Student: I'm looking at a site on the universal stress protein UspA-like protein from Saccharomonospora, and its chemistry seems to pull two ways. A greasy patch of β-strand wants to be buried, yet acidic and basic side chains around it want charged or polar partners. How does one antibody Fv serve both? Here are the sequences.

Target: MPGDTPTGGTIVVGIDGSPASRQALRWACFQAEITEASVLAMSVREESELLPGSEFALRQRGAWRDDDAVRAALHRDVGMVATSAPVRELVVTGEPADELLAAAADADLLVLGAHGYRALSTTPLGGVATECVRRAVCPLVLVPAAPAR
Starting binder, heavy chain then light chain: VH: DVQLQESGPSLVKPSQTLSLTCSVTGDSRYRKSASWIRKFPGNRLEYMGYVFGSVGSDYNPSLKSRISITRDTSKNQYYLDLNSVTTEDTATYYCANFDLRYWGQGTLVTVSA VL: DIVLTQSPATLSVTPGNSVSLSCRASQSGTSYVHWYQQKSHESPRLLIKATSTLVSGIPSRFSGSGSGTDFTLSINSVETEDFGMYFCQQLHGNRITFGGGTKLEIK

Here is the predicted structure of the unmutated complex.
């Protein structure tokens, strides 16, 4: 069709509830408004969070083990963004980088927070972001958490 | 541009599974996902769900116990299966792209004994 | 979920006159409303996206406005090809709903 925007594709954004992932969502929605793209907001329930005995992630896994709880948290995060772009929500179970990269194979852009809520202050990128940078099959944008005012 | 076309039976008996196919051609940006929508007699539209790539699908909660939407990436085809239909599932069924900009022509499915 | 209520259900108009179609959302929020036209035996056609943005190829006599819970589709100087059904639609976090529709018919 003459007149269609040439960038009417799909932006996948990974959401894990961290401040950086929320900033990534806002950035993705802003880009989608400009380029007339659609946003797929995607959360991944880790398979390791489904196994008993991991004390390191116990607090986080409470919210991520229940499929309905993960869906509600994602829906809440998406609802906090004022955007005219179409945003769809998806929750899958698996390894975060693997699932995000699988979605990116059918997307035009992958957007992630630079760190998740398990990020160490001494590393430049979180583990999921690092793996996605290494293996990306489409353009990748890393968004830091917004600074405090 | 993208073209979408629904195909499948026009008549299904109660308690059977309604199975429809959406064939998608054209711009590759719009061939990675499909949504299904139905229009009841009386012009009420209901969103049913979607599938994106090979990673997953999401469904209208009112249908989630009966619906499956899947993709055959080798054929650029998308499938709707709606189980245990009743006469209240009589509707015109549409497939559409991810952002509902492009729609198929629709196919009327009647559920009757 | 957000319920969209369209009014009136039927609107009779003489070609050349202008009309406004109403869509009211059950909740206010960050949601935007999209407008579709569906003529007999045709698929829905997107007219207005994101409340007020005219889709490429749609005649300029169509316009959209609104905010909060009240949204309006306006057709300036209705033409005979404009008769048919009009639906508003909202997408908010994968929660897609449609209004019940307004039938625009010749007076």
């Amino acid at each position: 069709m003459p007149g269609d925007t040439p960038t009417g594709g799909t932006i996948v954004v990974g959401i894990d509830g961290s401040p950086a992932s929320r900033q990534a969502l806002r950035w993705a929605c802003f880009q989608a408004e400009i380029t007339e793209a659609s946003v797929l907001a995607m959360s991944v329930r880790e398979e390791s969070e489904l196994l008993p005995g991991s004390e390191f992630a116990l607090r986080q896994r409470g919210a991520w083990r229940d499929d309905d709880a993960v869906r509600a948290a994602l829906h809440r995060d998406v609802g906090m963004v004022a955007t005219s772009a179409p945003v769809r929500e998806l929750v899958v179970t698996g390894e975060p980088a693997d699932e995000l990269l699988a979605a990116a194979a059918d997307a035009d852009l992958l957007v992630l927070g630079a760190h998740g809520y398990r990020a160490l202050s001494t590393t430049p990128l979180g583990g999921v972001a690092t793996e996605c940078v290494r293996r990306a099959v489409c353009p990748l944008v890393l968004v830091p958490a917004a600074p405090a005012r | 541009d993208v073209q979408l076309q629904e195909s499948g039976p026009s008549l299904v008996k109660p308690s059977q599974t309604l199975s429809l196919t959406c064939s998608v051609t054209g711009d590759s940006r719009y061939r990675k996902s499909a949504s299904w929508i139905r229009k009841f007699p009386g012009n009420r539209l209901e969103y049913m769900g979607y599938v994106f790539g090979s990673v997953g699908s999401d469904y209208n909660p009112s249908l989630k116990s009966r619906i499956s939407i899947t993709r055959d990436t080798s054929k650029n085809q998308y499938y709707l299966d709606l189980n245990s239909v009743t006469t209240e599932d009589t509707a015109t069924y549409y497939c559409a792209n991810f952002d509902l900009r492009y729609w198929g022509q629709g196919t009327l499915v009647t559920v009757s004994a | 979920d957000i319920v969209l209520t369209q009014s009136p259900a039927t609107l009779s108009v003489t070609p050349g006159n202008s009309v406004s179609l109403s869509c009211r959302a059950s909740q206010s929020g960050t949601s935007y409303v999209h407008w579709y036209q569906q003529k007999s035996h045709e698929s829905p056609r997107l007219l207005i996206k994101a409340t007020s943005t005219l889709v490429s190829g749609i005649p300029s006599r169509f316009s959209g406005s609104g905010s909060g819970t009240d949204f309006t589709l306006s057709i300036n100087s209705v033409e005979t090809e404009d008769f048919g059904m009009y639906f508003c639609q909202q997408l908010h976090g994968n929660r897609i709903t449609f209004g019940g529709g307004t039938k625009l018919e010749i007076k």

Tutor: It divides the work. In the modelled complex, heavy-chain Phe52 covers target Thr10, Val12 and Leu40, while heavy-chain Tyr50 and Phe98 lie against target Arg88. Charges pair around them: heavy-chain Asp58 with target Arg71, heavy-chain Arg71 with target Asp106, and light-chain Lys49 with target Glu36. Numbering simply runs along each chain. Bear in mind that the structures and the effects on binding are all computed, sensible guesses from a prediction model that nobody has measured.

Student: Start with F52S+V55L, both in heavy-chain CDR-H2. Phe52 packs against target Thr10, Val12, Leu40 and Asp106, and Val55 against target Ala102 and Ala103. Weaker or stronger: the binder with this pair?

Tutor: Weaker, and by a wide margin, according to the predictions. The model finds no reliable placement for either new side chain. Serine is small and polar, so it probably cannot cover the greasy patch as phenylalanine does. The pair doesn't show what V55L contributes. The starting design remains the incumbent.

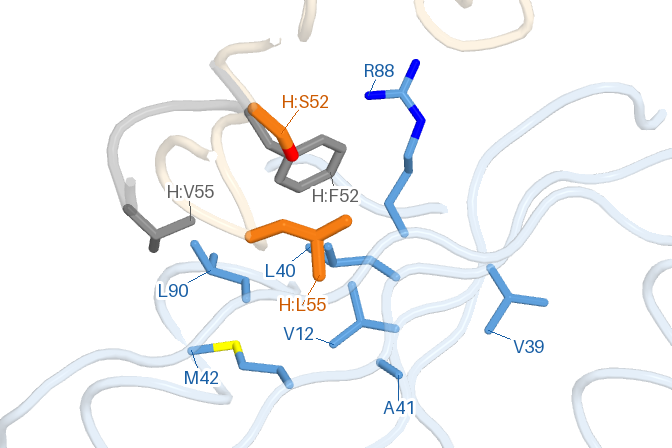
Heavy-chain F52S+V55L laid onto the earlier design's pose, with old side chains in gray, new ones in orange and target residues, including Val12, Leu40 and Met42, in blue. Dashes in these pictures mark polar contacts in a single prediction; some don't hold up in repeat predictions, and the text doesn't count them.

Student: Next is K32Q+Y50E, again in the heavy chain. Lys32, in CDR-H1, packs on target Asp106. Tyr50, in CDR-H2, packs on target Arg88, and its side chain hydrogen-bonds to the backbone of target Glu89. How would you describe the impact on binding?

Tutor: Negative, most likely, and large. Neither new residue settles into a dependable position. One plausible cause is that glutamate has no aromatic ring to lay against target Arg88, though the two substitutions can't be separated. The incumbent stays.

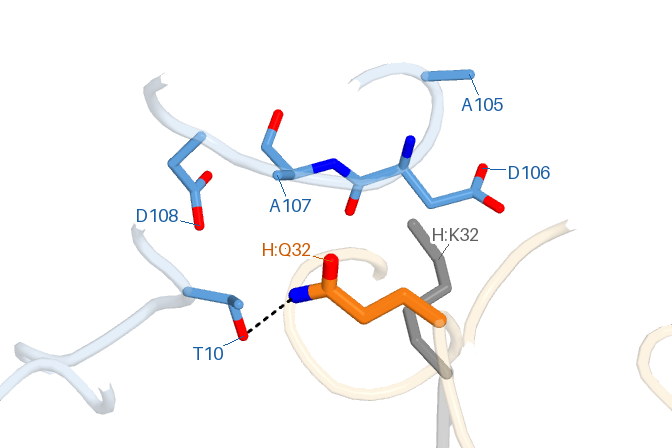
Heavy-chain K32Q beside target Asp106 and its neighbours Ala105 and Ala107.

Student: I am working through a panel of designs and would appreciate your view on heavy-chain D58V with light-chain A50L. Asp58 forms a salt bridge with target Arg71, and Ala50, in CDR-L2, packs on target Ser84. Does the pair make the binder stick better?

Tutor: No, it is predicted to make binding much worse. Val58 only grazes target Glu89 and Leu90, while Leu50 still packs on target Ser84. Heavy-chain Asp99 also loses its packing on target Pro86. Valine carries no charge, so the lost salt bridge is a likely contributor. Neither substitution is kept.

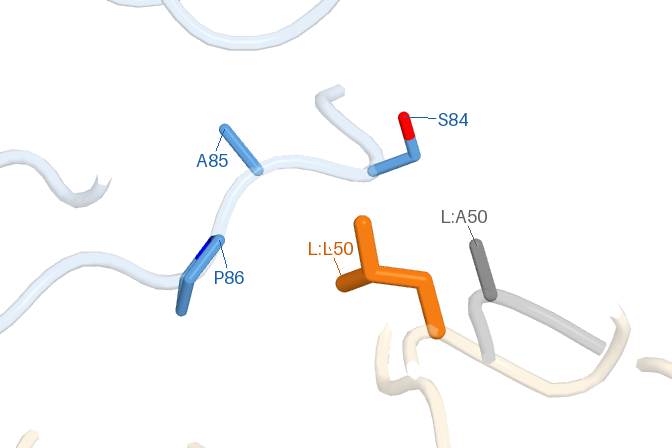
Light-chain A50L near target Ser84, Ala85 and Pro86.

Student: Now heavy-chain Y50P+F52K. These are the tyrosine on target Arg88 and the phenylalanine on the greasy patch. Would this variant hurt the binder's grip on the target?

Tutor: Yes, the model expects it to weaken binding greatly. It gives no trustworthy position for either replacement. Both aromatic rings go at once, which probably strips cover from the greasy patch and from target Arg88. The incumbent is unchanged.

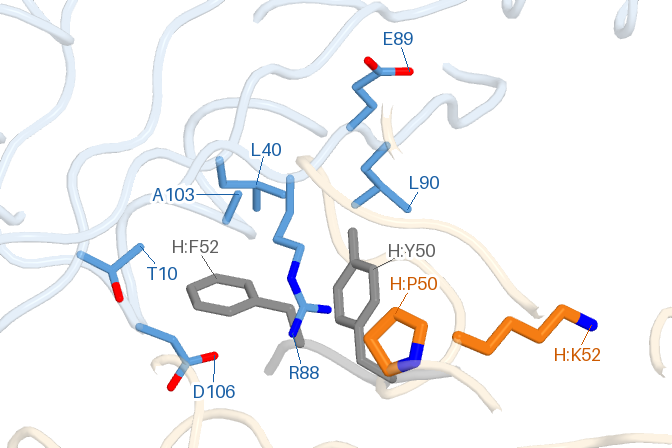
Heavy-chain Y50P+F52K laid onto the earlier design's pose, with target Leu40, Arg88, Glu89 and Asp106 among the residues drawn.

Student: Heavy-chain F98L with light-chain H92D, then. Phe98, in CDR-H3, packs on target Ser38, Leu40 and Arg88, and its backbone hydrogen-bonds to target Arg88. His92, in CDR-L3, makes only slight contact with target His75. Is the binder improved?

Tutor: It appears so, by the predictions. Leu98 keeps the backbone hydrogen bond and the packing on target Arg88, but gives up target Ser38 and Leu40. Heavy-chain Tyr50 now packs on target Leu40, and light-chain Asn94 hydrogen-bonds to target Arg88. Perhaps the smaller leucine leaves room for these contacts. Asp92 touches target His75 as lightly as before, and its share is unknown. Both substitutions carry forward in the new incumbent.

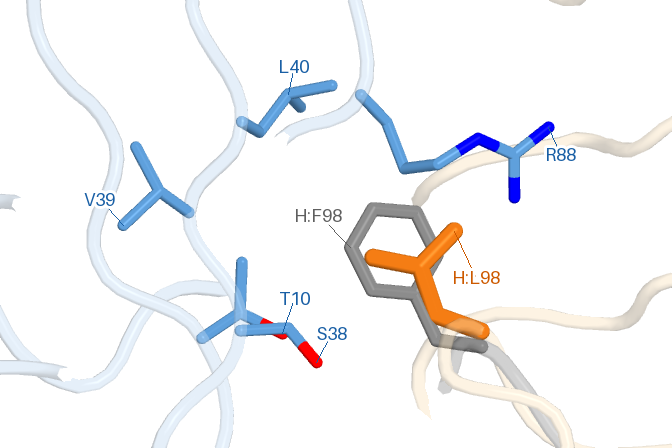
Heavy-chain F98L with target Ser38, Leu40 and Arg88.

Student: On that design, consider S31K+Y32P in light-chain CDR-L1. Ser31 has no steady target contact, and Tyr32 packs on target Thr83 and Ser84. Could you kindly advise me whether this weakens or strengthens the grip?

Tutor: Strengthens it, the model predicts. Yet locally there is little to show for it: Lys31 brushes target Val78, Gly79 and Val81, and Pro32 only skims target Thr83. The gains lie in the heavy chain, where Ser35 hydrogen-bonds to target Arg88, Tyr47 packs on that arginine and Val55 reaches target Met42. The contacts don't explain how CDR-L1 brings this about. Both substitutions join the incumbent.

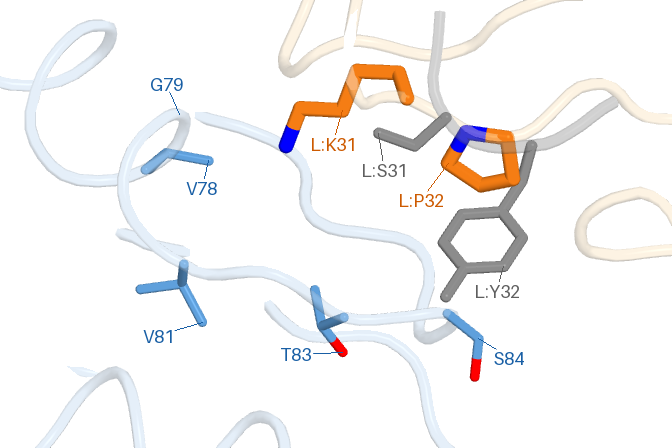
Light-chain S31K+Y32P near target Val78, Gly79, Thr83 and Ser84.

Student: Next, heavy-chain V55F with light-chain G93E. Val55 packs on target Met42, Ala102 and Ala103. Gly93, in CDR-L3, shares a backbone-to-backbone hydrogen bond with target Val87. Weaker or stronger?

Tutor: Weaker, and markedly so in the predictions, even though both residues gain contacts. Phe55 adds target Leu90 and Val92, and Glu93 hydrogen-bonds to target His75. But the Gly93 backbone bond is gone, and so are the heavy-chain Ser35 bond to target Arg88 and the Tyr50 bond to the Glu89 backbone. Larger side chains may be disturbing their surroundings here, though which one matters more is unclear. The incumbent holds.

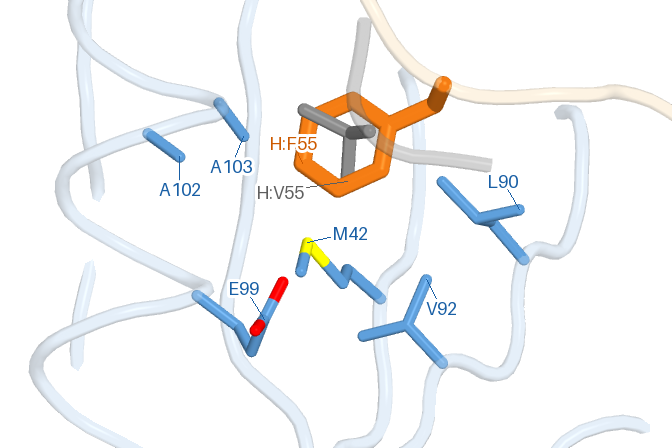
Heavy-chain V55F among target Met42, Leu90, Val92, Ala102 and Ala103.

Student: How would you describe the impact of heavy-chain S57L with light-chain G93R? Ser57, in CDR-H2, just grazes target Leu90, and Gly93 has that backbone bond to target Val87.

Tutor: Negative, most likely, and again large. Leu57 still only grazes target Leu90. Arg93 hydrogen-bonds to target His75 and packs on it and on target Glu89, but the backbone bond to Val87 disappears. Heavy-chain Tyr50 also loses its bond to the Glu89 backbone. The bulk of arginine in place of glycine may be part of the problem. Neither substitution is adopted.

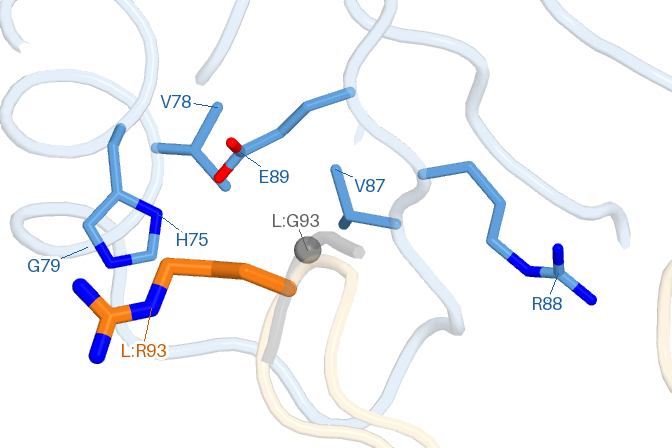
Light-chain G93R with target His75, Val87 and Glu89.

Student: Does heavy-chain F52E+S54N make the binder stick better? In the incumbent, Phe52 packs on target Thr10, Val12, Leu40, Ala103 and Asp106, while Ser54 lightly touches target Asp106.

Tutor: No, binding is predicted to be far worse. The model can't place either new residue with confidence. Glutamate takes away the aromatic surface and puts a negative charge in a spot that borders acidic target Asp106, a likely double penalty. What S54N adds can't be told. The incumbent stays.

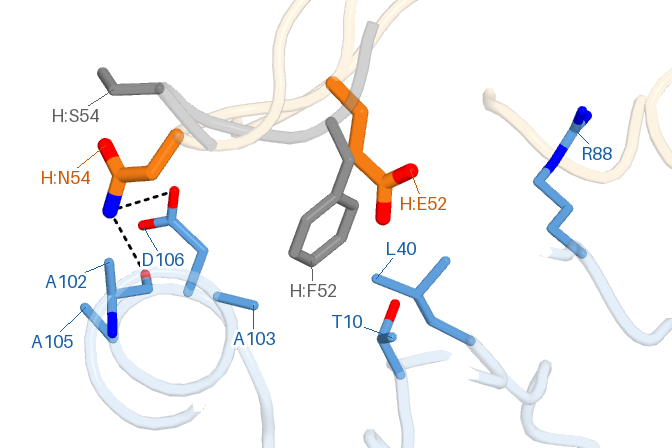
Heavy-chain F52E+S54N near target Thr10, Leu40, Ala103 and Asp106.

Student: Would heavy-chain G53R with light-chain G93N hurt the grip? Gly53, in CDR-H2, barely reaches target Asp106, and Gly93 still holds the backbone of target Val87.

Tutor: Yes, it would weaken binding, by the model's estimate. Arg53 does form a salt bridge with target Asp106 and hydrogen-bonds to the backbone of target Ala102. However, the whole pose shifts, and Asn93 only skims target His75 without the Val87 bond. Heavy-chain Arg29 loses its contacts with target Thr7 and Gly9, and Ser35 its bond to target Arg88. The new charge pair probably doesn't repay those losses. The incumbent is kept.

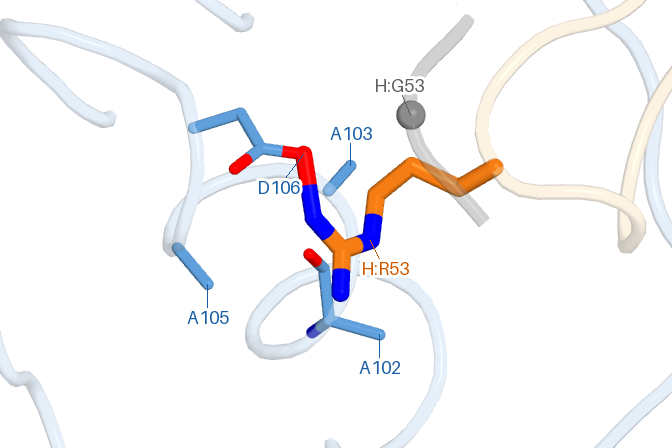
Heavy-chain G53R with target Ala102, Ala103 and Asp106.

Student: Is the binder improved by heavy-chain Y50D with light-chain R95L? Tyr50 packs on target Leu40 and Arg88 and bonds to the Glu89 backbone. Arg95, in CDR-L3, packs on target His75 and hydrogen-bonds to it.

Tutor: It appears not; predicted binding worsens sharply. Neither replacement gets a dependable position. Aspartate could attract target Arg88, but it lacks tyrosine's ring, and leucine can't hydrogen-bond to target His75 through its side chain. Either loss could matter. The incumbent remains.

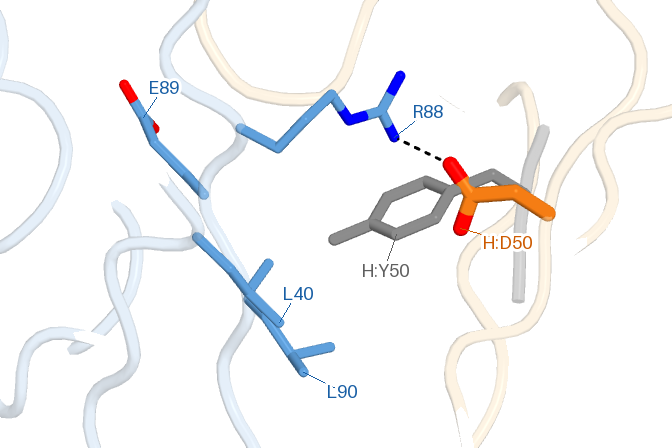
Heavy-chain Y50D with target Leu40, Arg88, Glu89 and Leu90.

Student: Heavy-chain K32G+S57A trims two side chains. Lys32 packs on target Asp106, and Ser57 grazes target Leu90. Does the pair weaken or strengthen the grip?

Tutor: Strengthens it, according to the predictions. Gly32 now only just meets target Asp106, and Ala57 touches target Leu90 as slightly as serine did. No new contact accounts for the gain, so the reason stays open, as does each substitution's share. Both enter the incumbent.

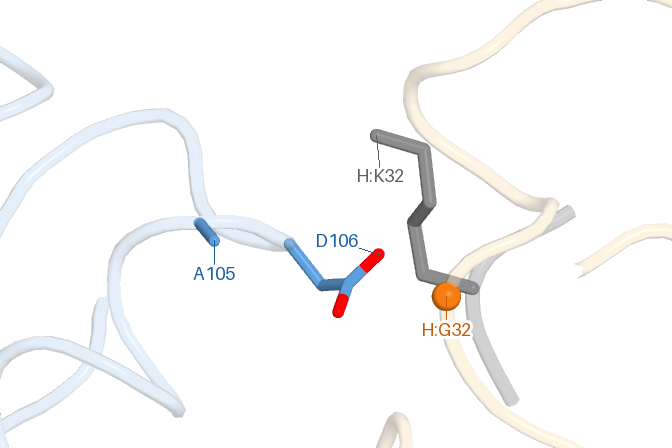
Heavy-chain K32G beside target Ala105 and Asp106.

Student: Then heavy-chain G32I with light-chain D92Y. Gly32 lightly touches target Asp106, and Asp92 does the same with target His75. Weaker or stronger?

Tutor: Weaker, by a large predicted margin. Ile32 and Tyr92 both end up without steady target contacts. Heavy-chain Asp99 loses its hydrogen bond to target Ser38 and its packing on target Pro86, and Arg29 comes off target Gly9. Greasy isoleucine is a poor match for a charged aspartate, which may contribute. The incumbent stands.

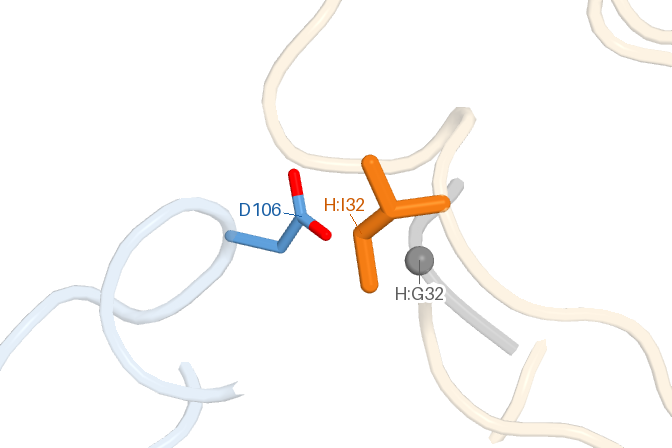
Heavy-chain G32I beside target Asp106.

Student: What is the likely impact of heavy-chain A57V with light-chain K49N? Ala57 grazes target Leu90, and Lys49, a framework residue, forms a salt bridge with target Glu36.

Tutor: Negative, most likely. Val57 touches target Leu90 no more firmly, while Asn49 has no steady contact at all. Light-chain Arg95 also loses its hydrogen bond to target His75. Asparagine is neutral, so the missing salt bridge is a reasonable suspect. Neither substitution is retained.

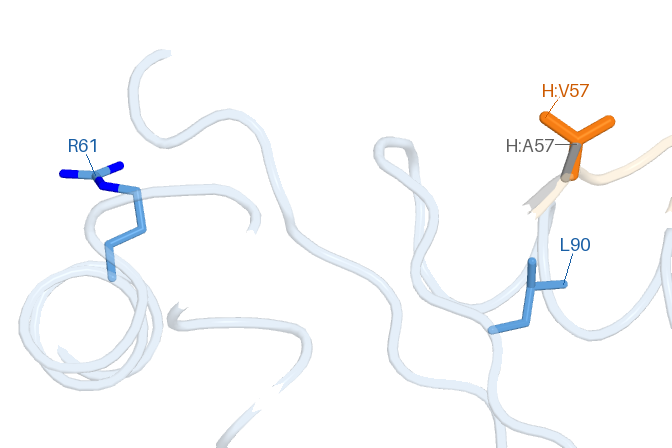
Heavy-chain A57V near target Arg61 and Leu90.

Student: Does heavy-chain F52L+Y59M make the binder stick better? Leucine is at least still greasy at position 52, and Tyr59, in CDR-H2, has no steady target contact.

Tutor: No, the model expects much worse binding. Leu52 keeps only target Leu40 out of phenylalanine's five partners, and Met59 still touches nothing steadily. Heavy-chain Tyr50 also loses target Leu40. Leucine is smaller and has no ring, so greasiness alone is probably not enough here. The incumbent stays.

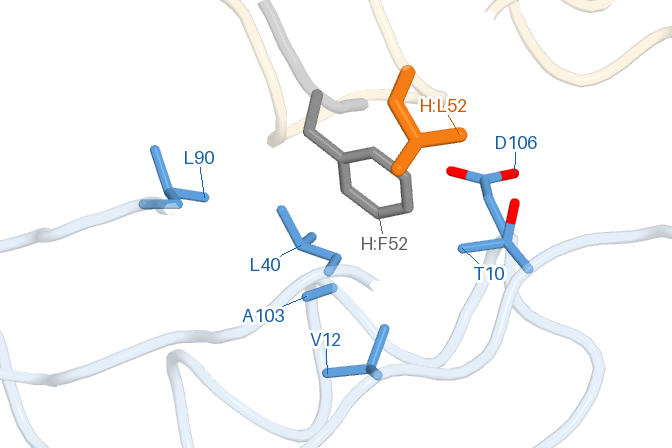
Heavy-chain F52L with target Thr10, Val12, Leu40 and Asp106.

Student: Heavy-chain Y59V+L98F puts the starting phenylalanine back at 98. Leu98 packs on target Arg88 and bonds to it through its backbone, while Tyr59 has no steady contact. Would this hurt the grip?

Tutor: Yes, it is predicted to weaken binding. Phe98 regains target Ser38 and Leu40, adds Val39 and keeps the backbone bond. In exchange, heavy-chain Tyr50 loses target Leu40, and light-chain Asn94 loses its hydrogen bond to target Arg88. Those two contacts arrived with F98L, so the larger ring may be crowding them out. Val59 makes no steady contact, but its effect isn't isolated. Leu98 stays.

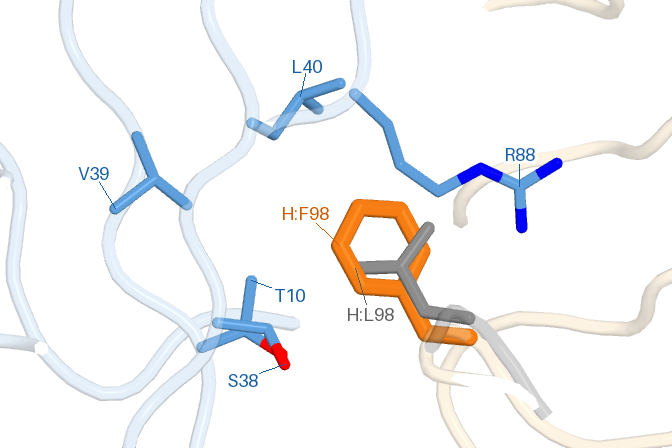
Heavy-chain L98F with target Ser38, Val39, Leu40 and Arg88.

Student: Is the binder improved by heavy-chain Y59R with light-chain G93A? Tyr59 has no steady contact, and Gly93 has its backbone bond to target Val87.

Tutor: It appears not; binding is predicted to worsen a great deal. Arg59 finds no steady partner. Ala93 packs on target His75, but the Val87 bond is gone. Heavy-chain Tyr50 loses target Leu40 and the Glu89 backbone, and Asp58 loses its salt bridge with target Arg71. Even a methyl group at 93 may be unwelcome, though Y59R could share the blame. The incumbent is unchanged.

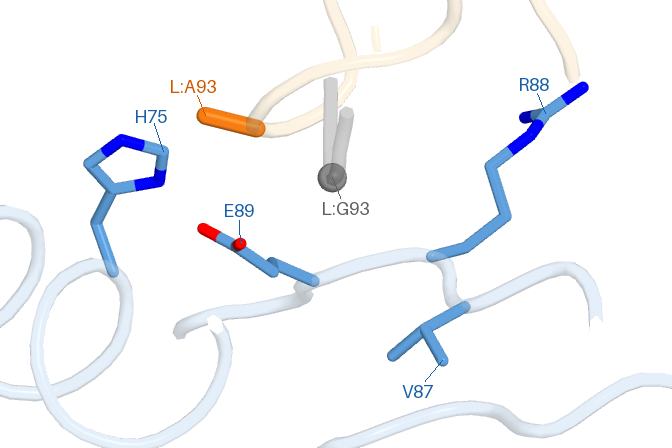
Light-chain G93A with target His75, Val87 and Glu89.

Student: So which design ends up best?

Tutor: The one carrying heavy-chain K32G, S57A and F98L with light-chain S31K, Y32P and H92D. It is predicted to bind far better than the starting design.

Best binder, heavy chain then light chain: VH: DVQLQESGPSLVKPSQTLSLTCSVTGDSRYRGSASWIRKFPGNRLEYMGYVFGSVGADYNPSLKSRISITRDTSKNQYYLDLNSVTTEDTATYYCANLDLRYWGQGTLVTVSA VL: DIVLTQSPATLSVTPGNSVSLSCRASQSGTKPVHWYQQKSHESPRLLIKATSTLVSGIPSRFSGSGSGTDFTLSINSVETEDFGMYFCQQLDGNRITFGGGTKLEIK

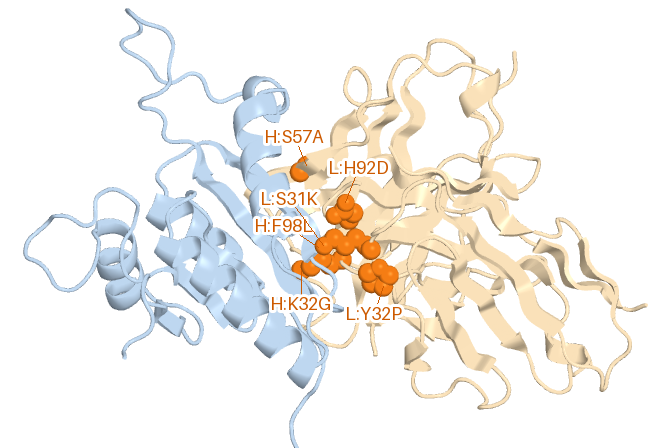
The whole final complex, with the target in pale blue, the binder in pale orange and the side chains that differ from the start as orange spheres.

Student: What does this target want from a binder, then?

Tutor: The predictions favor a large aromatic at heavy-chain 52, over target Thr10, Val12, Leu40, Ala103 and Asp106: serine, lysine, glutamate and leucine all sit in much weaker variants. They also favor tyrosine at heavy-chain 50, where glutamate, proline and aspartate fare badly. Every one of those variants carried a second substitution, so the pattern is stronger evidence than any single case.

Around that core, keep the charge pairs: an acid at heavy-chain 58 for target Arg71, and a base at light-chain 49 for target Glu36. Light-chain Arg95 suits target His75. The support for each is one paired variant.

Size matters too. At heavy-chain 98, leucine looks better than phenylalanine in both directions. Light-chain 93 seems to want glycine, since glutamate, arginine, asparagine and alanine all lose the backbone bond to target Val87. Valine at heavy-chain 55 and small residues at 32, 53 and 57 also look favorable, with less certainty about each one's own effect.

What to avoid is an acid at heavy-chain 52 near target Asp106, and bulk added just because it gains a local contact. Several variants do gain one and are still predicted to bind worse, because contacts elsewhere are lost.